The target is an Immunity protein 63 domain-containing protein from Alphaproteobacteria, possibly a single domain of it.

Target sequence: MTESEQPTKADLDRSARALLAFLERNLHERLFDYPFGSSYPKNSCESVSLIHTYLLEEKYRLGNVRIIKGTNRRHEHHLWVMADDLIYDLTAHQFPSREPVIGALADKFLLDEYPDWSFETNRDFVDRDEVIALYRAGVIPF

Starting nanobody, numbered sequentially along the chain: QVQLVESGGGLVQAGGSLRLSCAASGSISDFYGIGWYRQAPGKQRELVAAISNKGSTDYADSVKGRFTLSRDNAKNTVYLQMNSLKPEDTAVYYCNVLFGGSYWGQGTQVTVSS

The two are predicted to dock like this:
Amino acid sequence: MTESEQPTKADLDRSARALLAFLERNLHERLFDYPFGSSYPKNSCESVSLIHTYLLEEKYRLGNVRIIKGTNRRHEHHLWVMADDLIYDLTAHQFPSREPVIGALADKFLLDEYPDWSFETNRDFVDRDEVIALYRAGVIPF
Amino acid sequence: QVQLVESGGGLVQAGGSLRLSCAASGSISDFYGIGWYRQAPGKQRELVAAISNKGSTDYADSVKGRFTLSRDNAKNTVYLQMNSLKPEDTAVYYCNVLFGGSYWGQGTQVTVSS
Repeated sequence: MTESEQPTKADLDRSARALLAFLERNLHERLFDYPFGSSYPKNSCESVSLIHTYLLEEKYRLGNVRIIKGTNRRHEHHLWVMADDLIYDLTAHQFPSREPVIGALADKFLLDEYPDWSFETNRDFVDRDEVIALYRAGVIPF
Repeated sequence: QVQLVESGGGLVQAGGSLRLSCAASGSISDFYGIGWYRQAPGKQRELVAAISNKGSTDYADSVKGRFTLSRDNAKNTVYLQMNSLKPEDTAVYYCNVLFGGSYWGQGTQVTVSS
């Protein structure tokens, strides 16, 4: 079902919020042990971006999900997700005065602080099959 | 402020080539990246290729190895070289800025006949 099954922005945002709530709950419930998950939202941008990407691809069959790897002036990296032209950053609140970014068309902080960016294509950091199994088992909501 | 105009589309037989142009009325260096998107009838618009303001490129798996991005800063233009075209590449192609909001033009039609 290709023509009538495309997700809306509202669908994508709702899924992102479900994942966000799970990531916060997982700090205490420890249902999914992913790299740097115990320090979420700090140090976990790569893990979270991969988890989010795998879930977008699995639930919605999207072919337009990209992980962005930005580098700041201190040579530190931050990773976030784009679905088509929508920005998702579920670890943005690691930064002072920031909230998670859910479905934004633009984000001035990311543009200003991480201007040296590339597409991240390495997906080895988090096992896709594990994420999908937990999603299908109802452990990771999306 | 910045207007992006797509050109270079057309009708081509499978296996053929086209070069699309994305010309900016302002300086491209004011944007962190330019993406080429395509939208076939009844399908969602998808990012097929992108280039950062420093020249880093990435491609959708469906076009990798066949499409090549380049930019000419002197002309404020980004080019999409499309080789080995297939009927499934048929779509309206759009260029737009990345991370700076959405400014969709009319696009340029690419039609690949078998």

Every structure and binding outcome described here was computed rather than measured.

The first mutant combined Y32W and F99W, and its predicted affinity came out behind that of the starting design, which served as the baseline. In the baseline, CDR1 residue Tyr32 hydrogen-bonded to the backbone of target Leu111 and Trp117, while CDR3 residue Phe99 lay against a hydrophobic patch including target Ile68, Met82 and Ile87. The mutant had no reliable pose. The bulkier indole rings may have crowded these sites.

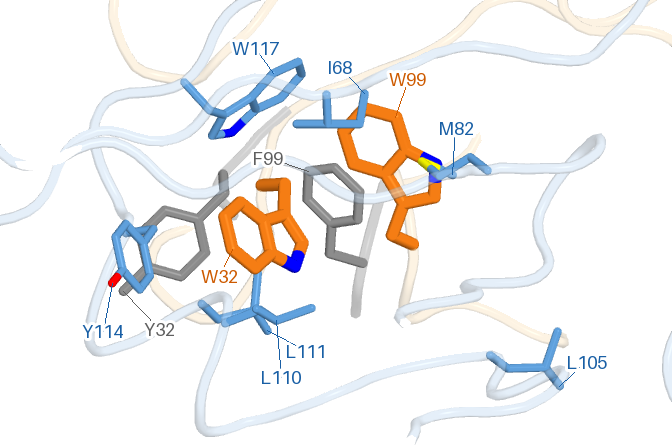
F99W and Y32W are overlaid on the baseline pose near target Ile68, Met82, Leu111 and Trp117, with old side chains gray, new ones orange and target residues blue. The close-ups each come from a single predicted structure, whose polar contacts are dashed; the discussion ignores those that don't recur across predictions.

Swapped into the baseline, A50I and F99V severely impaired predicted binding. Ala50, in CDR2, had rested against target Phe119. The mutations added bulk there and removed the ring at position 99, but without a dependable model neither could be singled out.

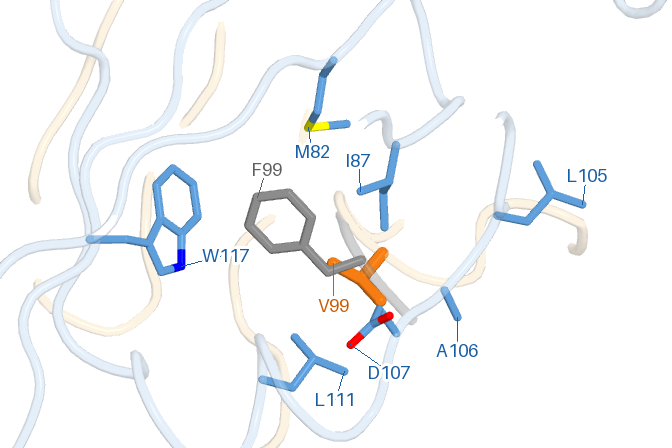
F99V is overlaid on the baseline pose beside target Met82, Ile87, Leu111 and Trp117.

With K54R and L98K, modelled binding came out much weaker than for the baseline. Lys54 in CDR2 had only grazed target Asp116, whereas Leu98 in CDR3 lay against target Trp117. The mutant could not be placed with confidence, although burying a charge at a hydrophobic contact would plausibly be costly.

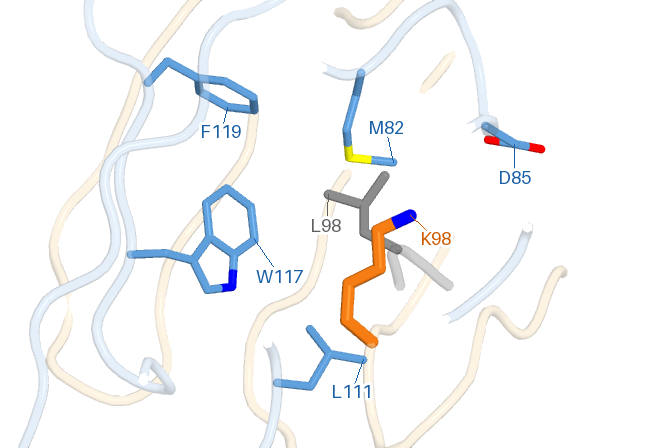
L98K is shown with target Met82, Asp85, Trp117 and Phe119.

Predicted engagement of the target by the A50V, F99V mutant waned. Its pose was also uncertain. It differed from the A50I, F99V mutant only at position 50 and suffered less, tentatively suggesting limited room beside target Phe119.

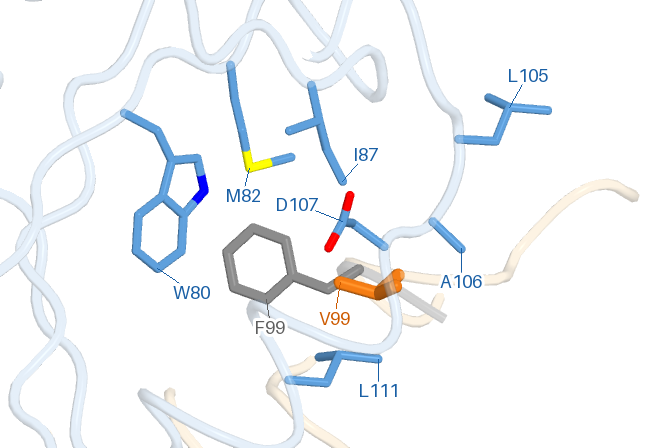
F99V is superimposed on the baseline pose among target Trp80, Met82, Ile87 and Leu111.

When Y59I and F99Y were introduced, computed binding weakened. Tyr59 in CDR2 had made only glancing contact with target Arg66. No trustworthy complex emerged, but the hydroxyl added at position 99 may have been ill suited to the hydrophobic patch.

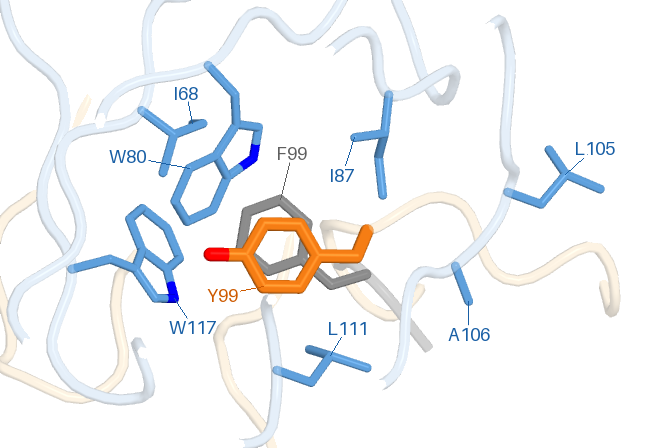
F99Y is shown with target Ile68, Trp80, Ile87 and Trp117.

The predicted affinity of the S56M, S102D mutant fell far behind the baseline. Ser56 in CDR2 had brushed target Ser118, and Ser102 in CDR3 had hydrogen-bonded to target Asp85. The new pose was unresolved, though an aspartate facing Asp85 could have replaced that bond with charge repulsion.

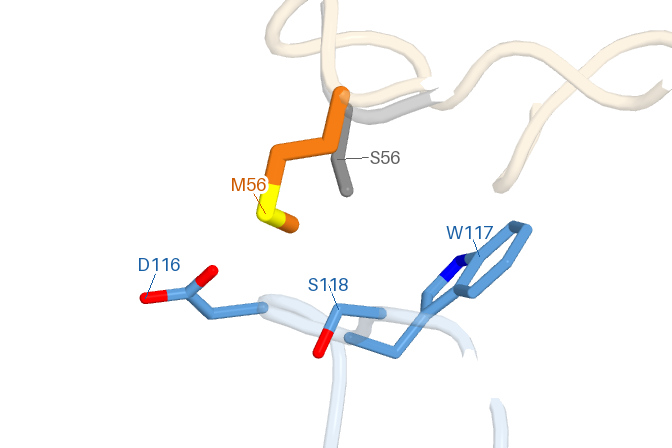
S56M is laid onto the baseline pose next to target Asp116, Trp117 and Ser118.

Together, S52M and G100Y greatly impaired modelled binding. Ser52 in CDR2 had sat against target Trp117, and Gly100 in CDR3 had skimmed target Leu105 and Ala106. Both replacements were much larger and may not have fitted, but no credible pose was available to confirm this.

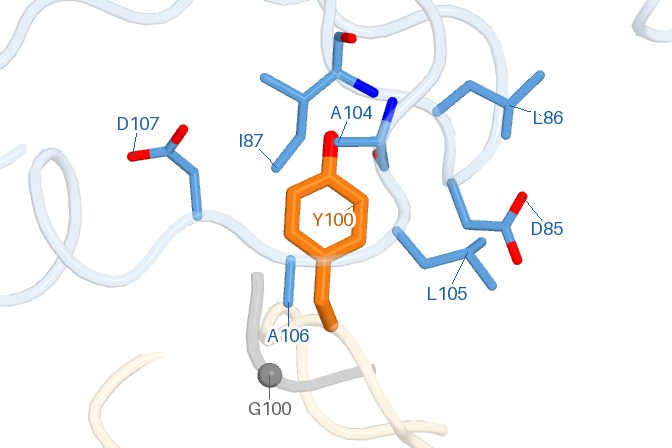
G100Y is overlaid on the baseline pose near target Ile87, Leu105 and Ala106.

With S52L and Y59R, predicted binding came out far weaker. Leucine again put a bulky group without a hydroxyl near target Trp117, while arginine brought a positive charge toward target Arg66. Either could have interfered, and the mutant's placement remained uncertain.

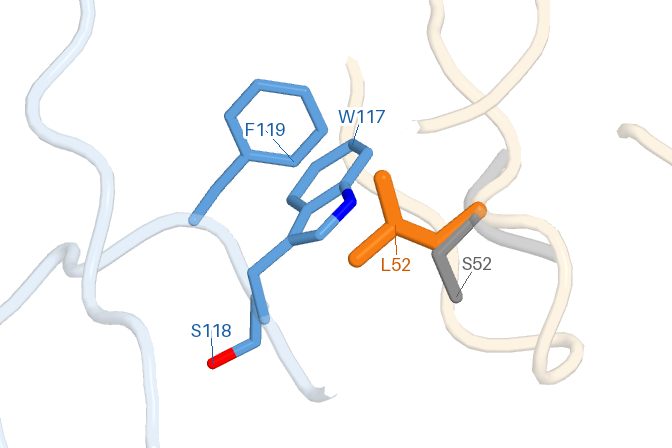
S52L is superimposed on the baseline pose beside target Trp117, Ser118 and Phe119.

Computed engagement by the Y32L, S56M mutant declined. Tyr32 had packed against target Leu111 and Pro115, and leucine could offer neither its ring nor its hydrogen-bonding hydroxyl. Without a reliable pose, that loss could not be separated from the effect of Met56.

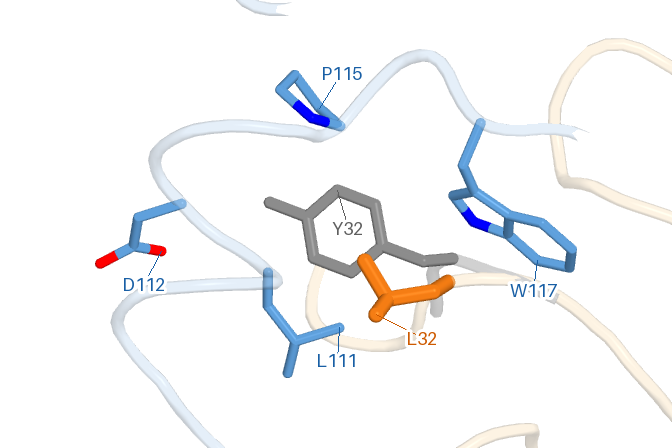
Y32L is laid onto the baseline pose near target Leu111, Pro115 and Trp117.

Introducing G33N and F99V sharply weakened predicted binding. Gly33 in CDR1 had scarcely reached target Trp117. The models settled on no clear pose, but a polar amide beside that ring and a smaller side chain at position 99 may both have made for poor hydrophobic packing.

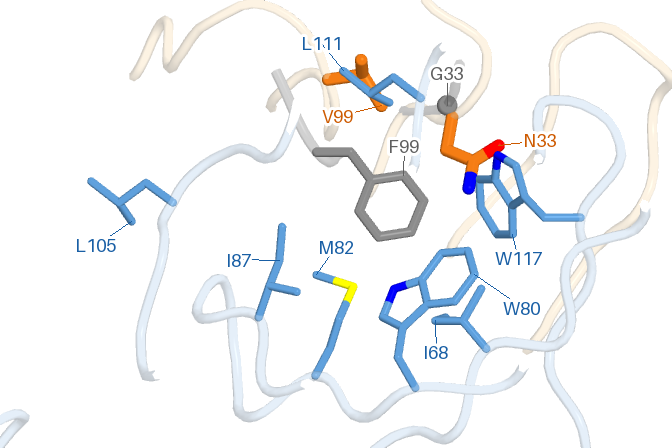
F99V and G33N are overlaid on the baseline pose with target Ile68, Met82, Ile87 and Trp117.

The predicted affinity of the G33I, S52T mutant came out ahead of the baseline. Where glycine had offered almost nothing, Ile33 packed against target Trp117 and Phe119. Thr52 lay along target Trp117, Ser118 and Phe119 and hydrogen-bonded to the Trp117 backbone. As the pose shifted, binder Asn53 and Ser56 gained hydrogen bonds to the backbone of the same strand, although Leu98 lost contact with target Trp117 and Phe99 with target Trp80. Covering the strand's rings while bonding to its backbone probably explained the gain. Both mutations were carried into the new baseline.

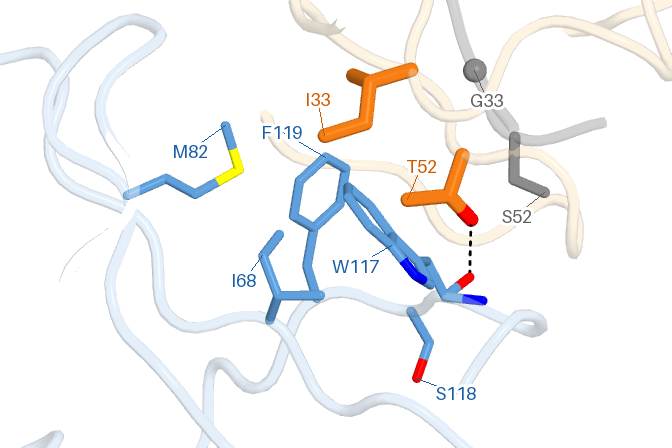
S52T and G33I are shown with target Trp117, Ser118 and Phe119.

Swapped into this baseline, T52V and S56T severely impaired predicted binding, and no dependable pose remained. Valine resembles threonine in shape but lacks the hydroxyl that could bond to the backbone of target Trp117. A branched residue at position 56 may also have disturbed the hydrogen bond to target Phe119.

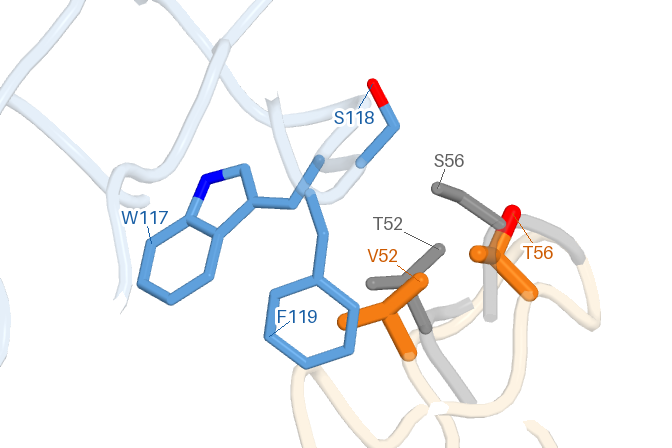
T52V and S56T are shown beside target Trp117, Ser118 and Phe119.

With Y32N and F99L, modelled binding came out weaker than for the baseline. Asn32 hydrogen-bonded to the backbone of target Pro115 instead of Leu111 and no longer packed against the proline. Leu99 kept contact with target Ile87, Leu111 and Trp117 but lost Met82 and Ala106. The smaller side chains apparently covered too little surface.

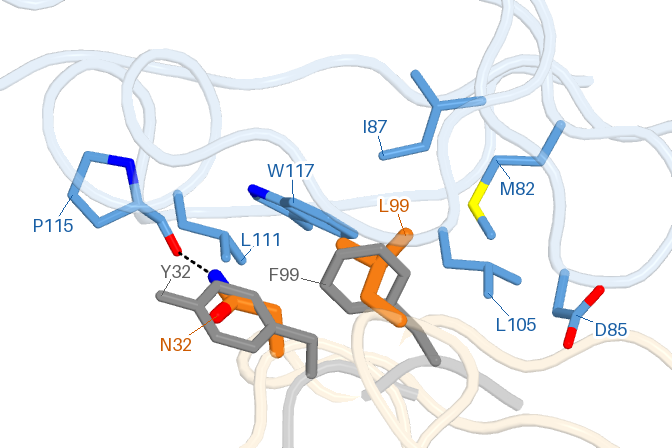
F99L and Y32N are shown with target Met82, Ile87, Leu111, Pro115 and Trp117.

Predicted engagement by the I28L, T57I mutant intensified greatly. Position 28 in CDR1 made no persistent target contact before or after, and position 57 in CDR2 still only grazed target Phe119, so local contacts did not explain the gain. The pose shifted, however, and brought in the binder's framework. Tyr37 packed against target Asp84, Arg45 formed a salt bridge with that aspartate, and Gln44 hydrogen-bonded to the backbone of target Tyr60. Meanwhile, binder Phe99 left target Met82, Ile87 and Leu111. The mutations may have acted indirectly through loop shape, and both joined the baseline.

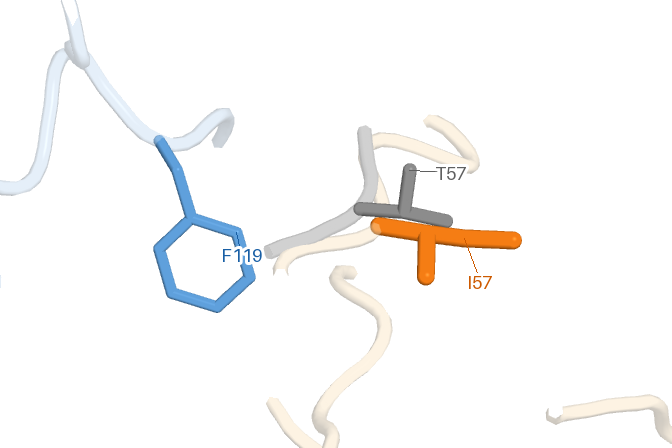
T57I is shown beside target Phe119.

When A50I and G101H were introduced, computed binding weakened markedly. Ile50 touched target Phe119 as alanine had, and His101 in CDR3 merely brushed target Ala106. In the shifted pose, binder Ile33 lost Phe119, while binder Gln44 and Trp104 lost their hydrogen bonds to target Tyr60 and Asp85, respectively. The added bulk seemed to displace existing contacts without supplying new ones.

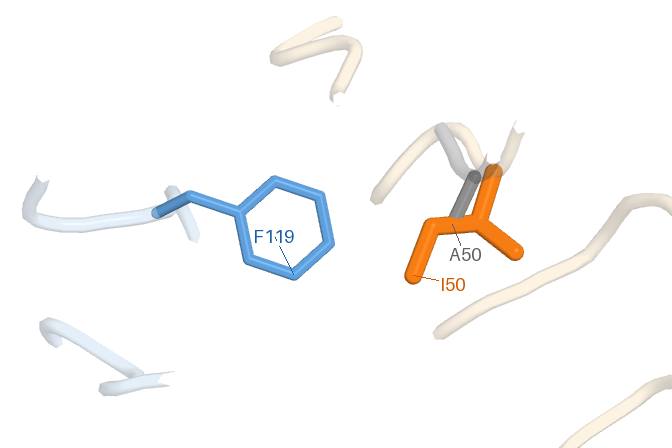
A50I is shown beside target Phe119.

The predicted affinity of the Y32R, D58E mutant came out far behind the baseline. The binder adopted a different pose, with Arg32 leaving target Leu111, Pro115 and Trp117 for Met82 and the backbone of Asp84. In CDR2, Asp58 had formed a salt bridge with target Arg66 and packed against Phe119, but Glu58 lay against target Ala106 instead. Keeping the negative charge thus did not preserve the bridge in this double mutant.

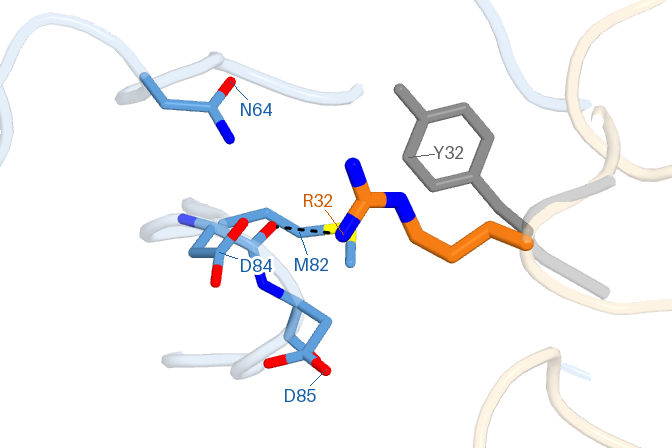
Y32R is shown near target Asn64, Met82, Asp84 and Asp85, with the baseline binder laid onto the new pose.

Placed in the baseline, I33T and A50F greatly impaired modelled binding. Thr33 kept target Trp117 but lost Phe119, while Phe50 reached target Ile68 and both aromatic residues. The pose shifted, and although binder Gln44 found target Arg61 and Leu62, Tyr32 lost its hold on target Leu111, Pro115 and Trp117 and met Ala106 instead. Extra packing at position 50 apparently could not repay those losses.

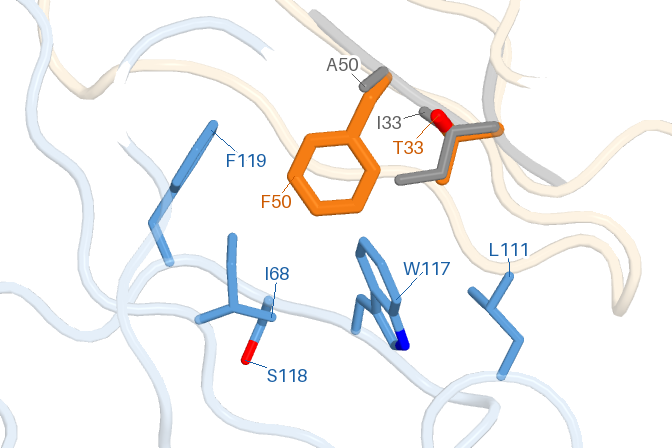
A50F and I33T are shown with target Ile68, Trp117 and Phe119, with the baseline binder laid onto the new pose.

With Y32M and K54P, predicted binding came out far weaker. Met32 preserved the tyrosine's packing but not its hydrogen bond to the backbone of target Leu111. Pro54 kept the lysine's contact with target Asp116 but lost Trp117, and neighboring Asn53 lost its hydrogen bond to the Trp117 backbone, perhaps because proline constrained the loop. Binder Leu98 also exchanged target Trp117 for Met82.

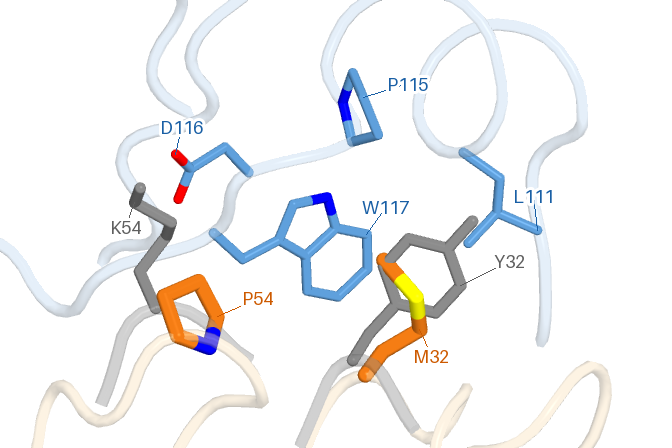
Y32M and K54P are shown with target Leu111, Pro115, Asp116 and Trp117.

The best design overall carried I28L, G33I, S52T and T57I. It had a confidently modelled interface and was predicted to bind far better than the starting nanobody.

Final sequence: QVQLVESGGGLVQAGGSLRLSCAASGSLSDFYIIGWYRQAPGKQRELVAAITNKGSIDYADSVKGRFTLSRDNAKNTVYLQMNSLKPEDTAVYYCNVLFGGSYWGQGTQVTVSS

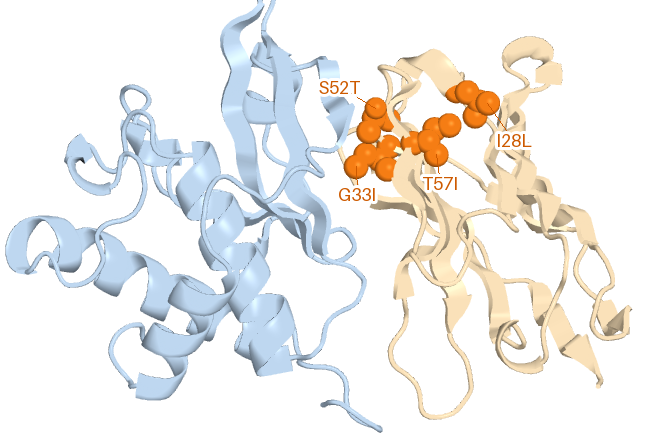
The whole final complex is shown with the target pale blue, the binder pale orange and the side chains that differ from the start as orange spheres.

The predictions favored a binder that gripped the target's Asp116 to Phe119 strand. Hydrophobic Ile33 and Leu98 and small Ala50 covered its aromatic rings, while the compact polar side chains of Thr52, Asn53 and Ser56 suited hydrogen bonding to its backbone. Tyr32 supplied both a ring for packing and a hydrogen bond to target Leu111. Around this core, binder Asp58 and Arg45 paired with the opposite charges of target Arg66 and Asp84, Ser102 and Trp104 hydrogen-bonded to target Asp85, and Gln44 reached target Tyr60. Leu28 and Ile57 were favored together despite making little direct contact.

The predictions argued against bulk at binder positions 50 and 52, polar residues at 33, proline at 54, a charge at 98 and an acid at 102. Every mutant that replaced Tyr32 or Phe99 also fared worse, although Phe99 was not among the main contacts in the final pose. Because all mutations were made in pairs, these preferences for individual positions remained inferences.